User: My target is an archaeal winged helix-turn-helix transcriptional regulator.

Target sequence: MIIKKVKIFKALSDETRLKILSYLLEHDYCACDFASLTAKDQTTISKHLKVLVEAGLLKYEKHGRNIIYSISDSATTQLLQTFGIGDIKICHENAPSCCACKVDNGKINEKC

Starting nanobody: EVQLVESGGGLVQAGGSLRLSCVASGIIISRYSMAWYRQPPGNERDWVATIVRGHIDYADSVKGRFTVSRDNAKNTLYLQMNSLEPEDTATYYCWDFRNDIWGQGTLVTVSS

Folding the sequences together gives this model.
């Protein structure tokens, strides 16, 4: 259905939501993890997660006080990988595996 | 193929302890949300505990008595059950949320 496809494309058209999806391609997460991973407040994160769930890209389960998120199925995983979402390098000060390679006039910055 | 195999169940007297194991193959358990559920005889499956990354949560009925842990080198999830009560009698299952895969279960019987 074309309406469902429009929802998916709208859900993908946001930098924060792409970051959330890239994290979830590698691991499952609690909703509480994303505030620090994305440097956004929890209210903003909840809105983004709702958009991704409504688009059928994520599923969730409530266990105790935590809401656990995962990619909805293997077909969705393949779709996101085809778009290169798994190759997104997320670089911010709170990302321990991130290497911020600043390119100044074609040179790689030593801060990496 | 993803497989989960529970073991360690048996007959134990009230106040006793058991440790359940869930050996996983086809997935890396440190990446995913793993959970323990239990199904008392003639009843629905009830959530027991969840581990996702560094977050662990327990059902109120087992908090303080049960402990979830994992050994990433053995790809094994554990449930340490202490101070067992007859109400803990159930078949215990581990669950992989990402793939929606259940183990076969291991029976725990707590006698008064």
């Amino acid at each position: 259905m074309i309406i469902k496809k429009v929802k998916i494309f709208k859900a993908l058209s946001d930098e924060t939501r792409l970051k959330i999806l890239s994290y979830l391609l590698e691991h499952d997460y609690c909703a509480c993890d994303f505030a620090s991973l994305t440097a956004k407040d929890q209210t903003t994160i909840s809105k983004h997660l709702k958009v991704l769930v409504e688009a059928g890209l994520l599923k969730y389960e409530k266990h105790g006080r935590n809401i656990i998120y995962s990619i909805s199925d293997s077909a969705t995983t393949q779709l996101l990988q085809t778009f290169g979402i798994g190759d997104i390098k997320i670089c911010h000060e709170n990302a321990p595996s991130c290497c911020a390679c600043k390119v100044d006039n074609g040179k790689i910055n030593e801060k990496c | 193929e993803v497989q989960l195999v529970e073991s360690g169940g048996g007959l134990v007297q009230a106040g006793g302890s058991l440790r359940l194991s869930c050996v996983a193959s086809g997935i890396i358990i440190s990446r995913y949300s793993m959970a323990w559920y239990r199904q008392p005889p003639g009843n629905e499956r009830d959530w027991v505990a969840t581990i996702v990354r560094g977050h662990i949560d327990y059902a109120d009925s087992v908090k303080g008595r049960f402990t979830v842990s994992r050994d990433n080198a053995k790809n094994t999830l554990y449930l340490q059950m202490n101070s067992l009560e007859p109400e803990d009698t159930a078949t215990y299952y581990c669950w992989d949320f990402r793939n929606d895969i259940w183990g076969q279960g291991t029976l725990v019987t707590v006698s008064s």

Expert: All structures and binding effects here are model predictions, so experiments might show something different.

User: Numbering each chain sequentially, is binding worse or better with the binder edit Ser33→Ala?

Expert: Better, by prediction. This CDR1 residue keeps its backbone hydrogen bond and packing with target Asp28, so the hydroxyl appears dispensable. Binder Tyr37 also gains packing against target His63. This variant becomes the parent sequence.

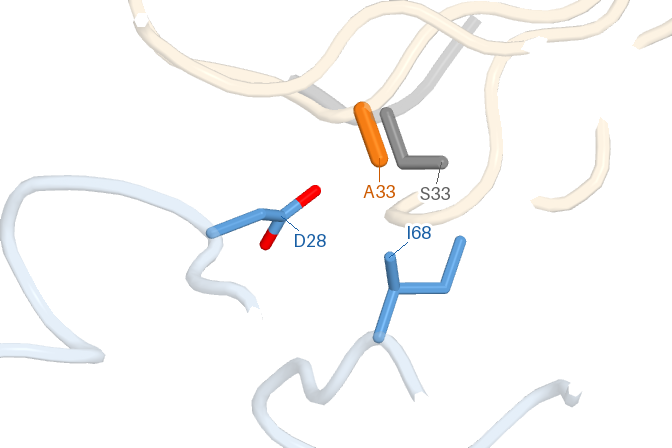
Ser33→Ala, with the old side chain gray, the new one orange, and target Asp28 and Ile68 blue. These views use one predicted model apiece and draw its polar contacts as dashes; some don't hold up in repeat predictions, and the text doesn't count them.

User: Would you expect Phe97→Trp to loosen the binder's hold?

Expert: Yes, the predicted hold loosens greatly. In CDR3, Phe97 lies across target strand residues Lys59 to Glu61 and Ile68 to Ser70. Tryptophan covers these too and hydrogen-bonds to Glu61, but loses the backbone bond to Lys59, while binder Tyr37 leaves target His63. The larger ring may shift the fit.

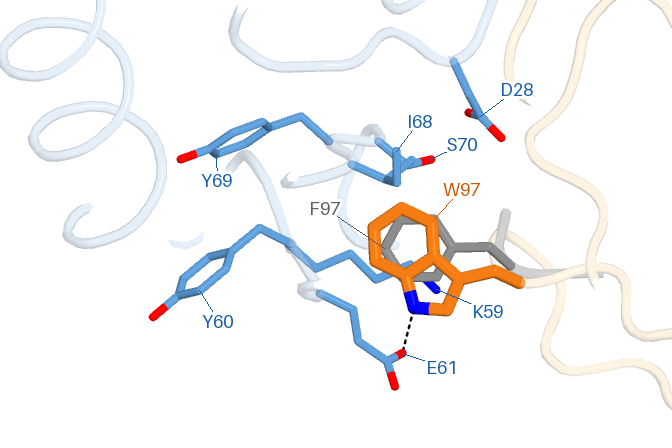
Phe97→Trp beside target Lys59, Glu61 and Ile68.

User: Rate Phe97→His as positive, negative or null for affinity.

Expert: Strongly negative, as modelled. Histidine keeps the backbone bond and adds a hydrogen bond to target Ser70, but gives up target Tyr60, Glu61 and Tyr69. Binder Arg98 loses its own bond to Ser70. A polar ring probably suits this patch poorly.

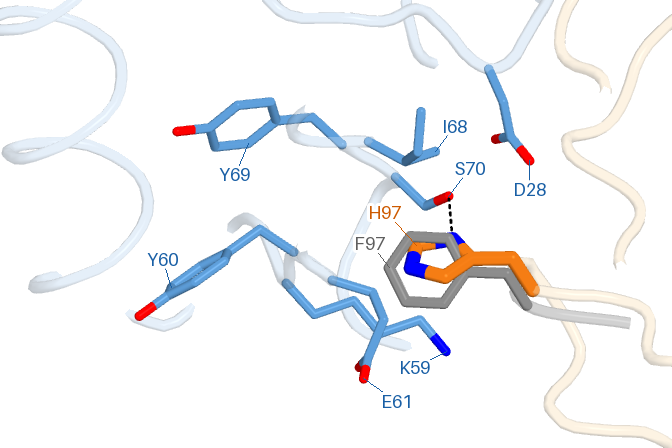
Phe97→His with target Lys59, Ile68 and Ser70.

User: Is the Arg31→Asp variant worth synthesizing for tighter binding?

Expert: No, it is predicted to bind worse. This CDR1 position keeps its contacts with target His27 and Asp28 and adds a hydrogen bond to His27, but binder His55 and Arg98 lose some packing. A negative charge near target Glu26 and Asp28 may be the problem.

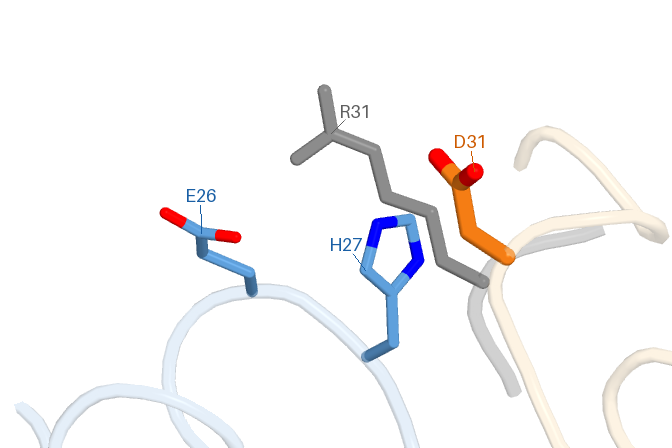
Arg31→Asp near target Glu26 and His27.

User: What does Thr50→Asn + Asp57→Ser do to affinity?

Expert: It lowers predicted affinity sharply. In CDR2, Asn50 touches target His63 without threonine's hydrogen bond. Ser57 still bonds to target Asn66 but no longer to the backbone of Arg65. Either loss could matter, and the edits aren't separated.

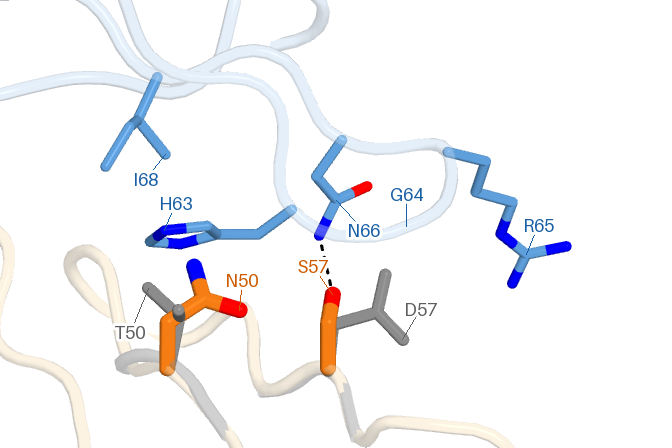
Thr50→Asn + Asp57→Ser with target His63, Arg65 and Asn66.

User: Is binding worse or better with Phe97→Ile?

Expert: Much worse, in the prediction. Isoleucine touches only target Glu61 and His63, losing the backbone bond to Lys59 and most of the strand packing. Hydrophobicity alone seems insufficient, perhaps because branching next to the backbone fits badly.

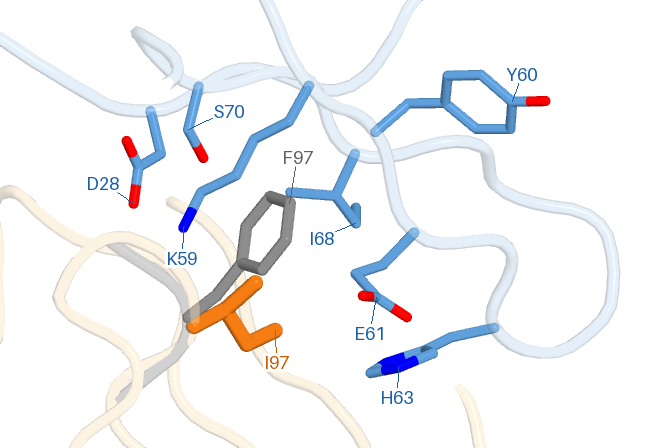
Phe97→Ile beside target Lys59, Glu61 and His63.

User: Would you expect Ala33→Asp to loosen the hold?

Expert: Yes, severely, and no reliable bound arrangement is predicted. Alanine rests against target Asp28, so aspartate would probably press like charges together.

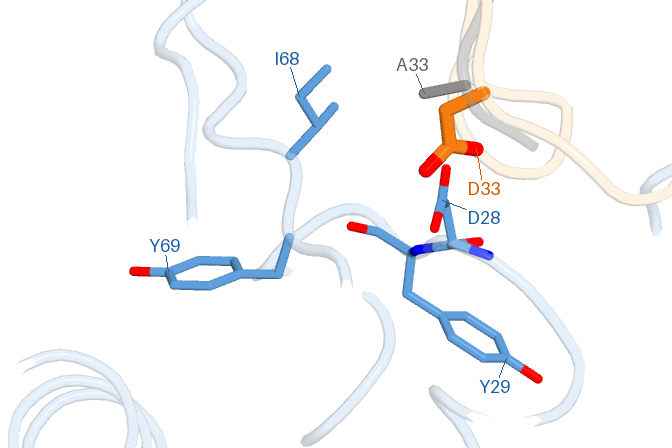
Ala33→Asp laid onto the parent sequence's pose, near target Asp28, Tyr29 and Ile68.

User: Is Phe97→Glu positive, negative or null for affinity?

Expert: Very negative, by prediction, with the binder's placement left uncertain. Putting a carboxylate where phenylalanine covers target Tyr60, Ile68 and Tyr69 is probably costly, especially beside Glu61.

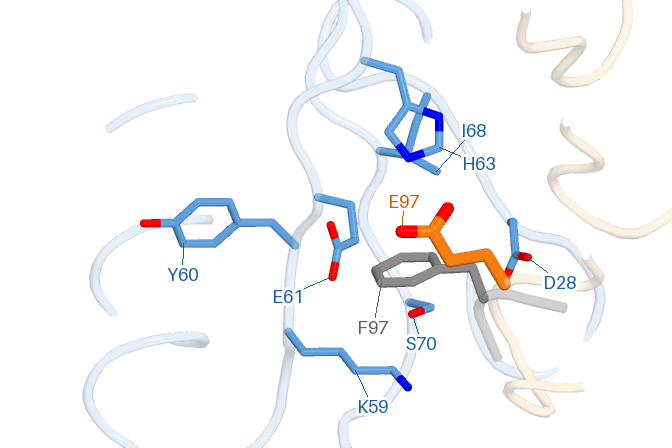
Phe97→Glu with target Tyr60, Glu61 and Ile68.

User: Is Arg98→Ile worth making if I want tighter binding?

Expert: No, expected binding is far worse, and no convincing complex emerges. In CDR3, Arg98 forms a salt bridge with target Asp28 and hydrogen-bonds to target Ser70 and the Leu24 backbone. Isoleucine's short, nonpolar side chain can supply none of these.

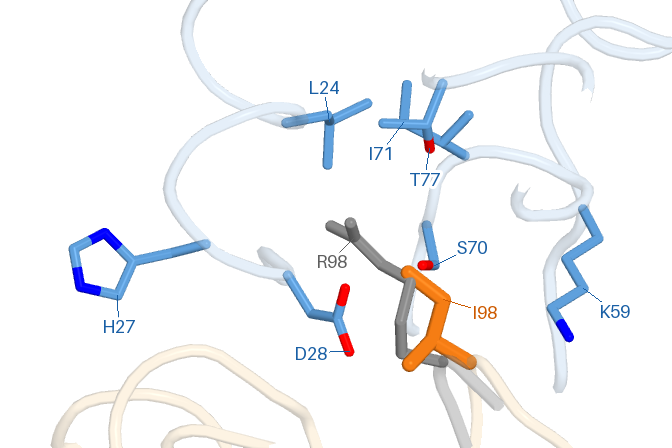
Arg98→Ile near target Leu24, Asp28 and Ser70.

User: What does His55→Trp + Arg98→Gln do to affinity?

Expert: Computed affinity drops steeply, without a dependable binding mode. In CDR2, His55 sits against target Cys30, Cys32 and Asp33, hydrogen-bonding to the last. Tryptophan may crowd that site, and glutamine cannot form arginine's salt bridge. Neither edit can be blamed alone.

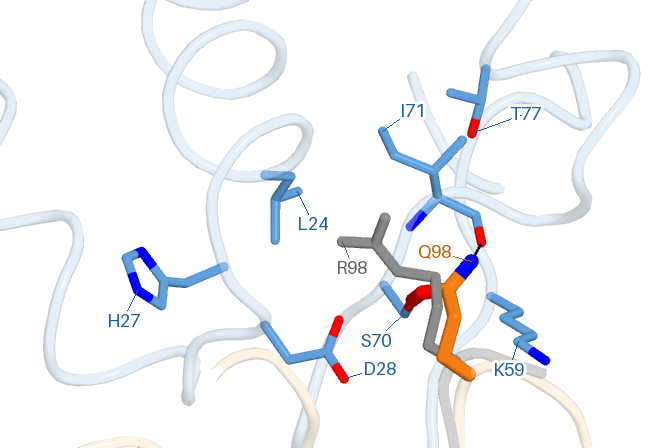
The Arg98→Gln edit with target Leu24, Asp28 and Ser70.

User: Does Tyr32→Phe make binding worse or better?

Expert: Predicted binding is better. Either ring at this CDR1 position leans on target Asp28, while binder Arg53 gains a hydrogen bond to target His27, so the benefit may be indirect. The parent sequence now carries Ala33 and Phe32.

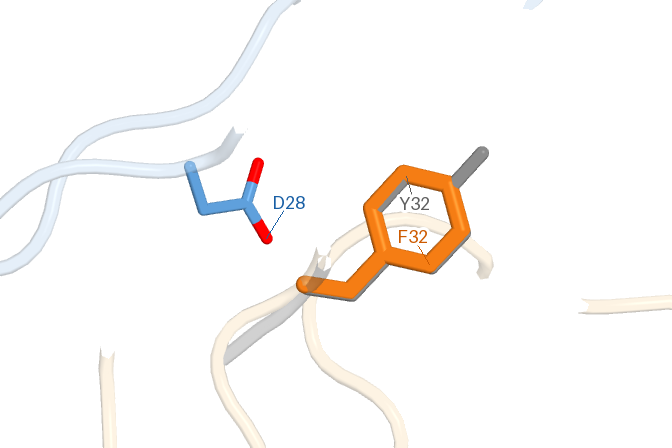
Tyr32→Phe beside target Asp28.

User: Should I expect Phe32→His + Asp57→Leu to loosen the hold?

Expert: No, the modelled hold tightens. His32 only grazes target Asp28, and Leu57 replaces a hydrogen bond to target Asn66 with packing. Binder Arg98 loses contact with target Ile71. Leucine may be easier to bury than aspartate, but the credit belongs to the pair. Both join Ala33 in the parent sequence.

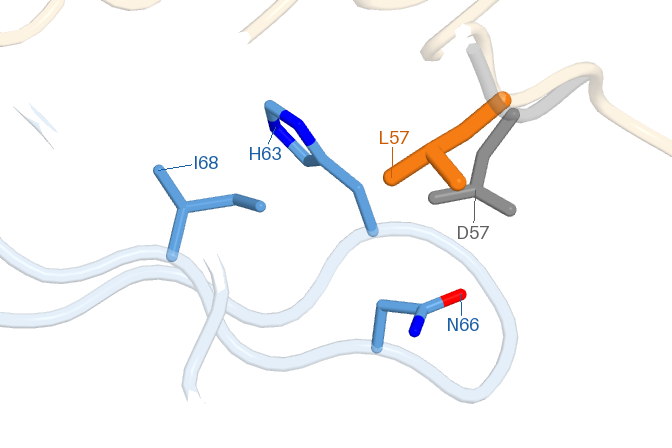
The Asp57→Leu edit with target His63, Asn66 and Ile68.

User: How would you rate Leu57→Ile + Phe97→Leu for affinity?

Expert: Null, most likely, as predicted binding is about the same. Ile57 still touches target Asn66. Leu97 covers less than phenylalanine but retains target Ile68, Ser70 and the backbone bond to Lys59. Keeping these with a nonpolar side chain may suffice, at least in this pairing. The parent sequence stays.

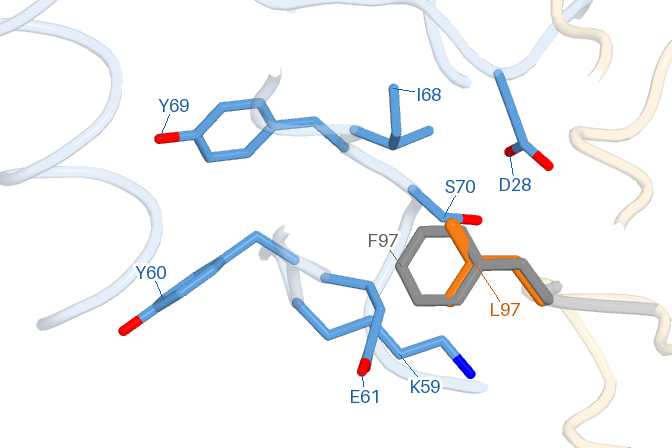
The Phe97→Leu edit beside target Lys59, Ile68 and Ser70.

User: Is Phe97→Lys worth synthesizing for a tighter binder?

Expert: No, it is expected to bind far worse. Lysine keeps the backbone bond and much of the packing, and hydrogen-bonds to target Ser70. However, binder Arg98 loses its Ser70 bond, and binder His55 leaves target Cys30. Burying a charge here is probably unfavorable.

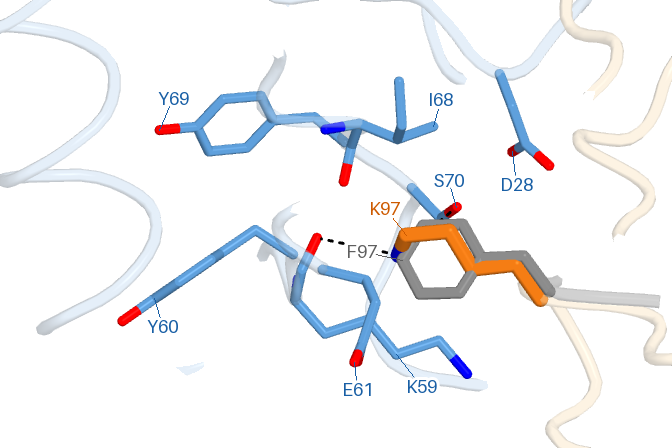
Phe97→Lys with target Glu61, Ile68 and Ser70.

User: What does Arg53→Lys do to affinity?

Expert: Nothing meaningful; predicted affinity holds steady. This CDR2 position loses its hydrogen bond to target His27 but still lies against His27 and Tyr29, suggesting that the bond contributes little. The parent sequence keeps arginine.

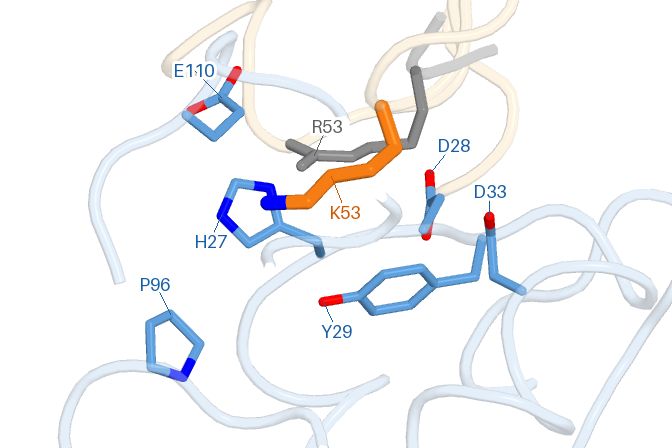
Arg53→Lys near target His27 and Tyr29.

User: Is binding worse or better with Arg31→Asn?

Expert: Neither; computed binding is essentially unchanged. Asparagine keeps arginine's contacts and adds hydrogen bonds to target His27 and the Glu26 backbone, while binder His55 loses target Cys32. Tolerance of a neutral residue suggests that aspartate's trouble is its charge. Arg31 stays.

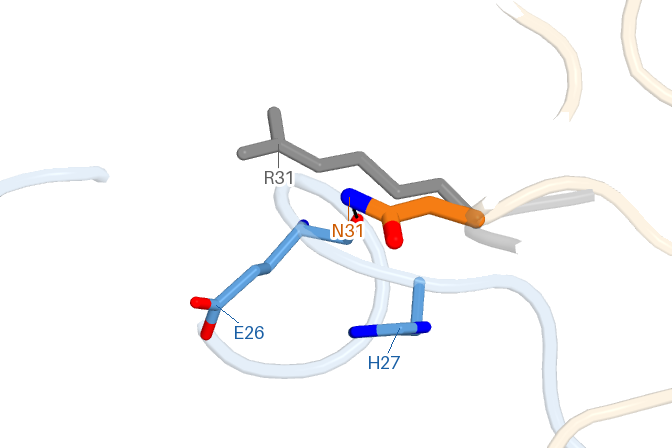
Arg31→Asn beside target Glu26 and His27.

User: Which design is best overall?

Expert: Tyr32→His + Ser33→Ala + Asp57→Leu, which is predicted to bind far better than the start, with a confidently modelled interface.

Its sequence: EVQLVESGGGLVQAGGSLRLSCVASGIIISRHAMAWYRQPPGNERDWVATIVRGHILYADSVKGRFTVSRDNAKNTLYLQMNSLEPEDTATYYCWDFRNDIWGQGTLVTVSS

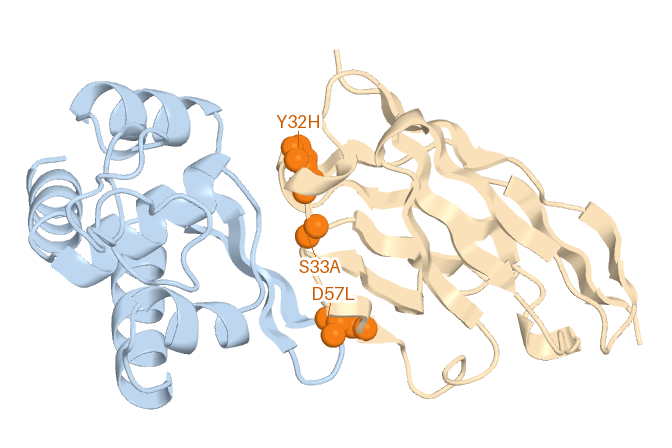
The whole complex, with the target pale blue, the binder pale orange, and side chains changed from the start as orange spheres.

User: What does this target want from a binder?

Expert: The predictions favor a CDR3 anchored by Arg98, paired with target Asp28, and by a well-fitting nonpolar residue at binder position 97. Phenylalanine suits that site, and leucine appears tolerated alongside Ile57. Tryptophan, isoleucine, histidine, glutamate and lysine all fare badly there.

In CDR1, they favor small, neutral Ala33 and avoiding aspartate at positions 31 and 33, near target Asp28. His32 and Leu57 are favored together, while positions 31 and 53 accept asparagine and lysine respectively.

The best model also keeps binder Tyr37, Trp47, Thr50 and Trp95 around target His63, and binder His55 against target Asp33. These contacts look worth preserving, though no variant isolates their contributions.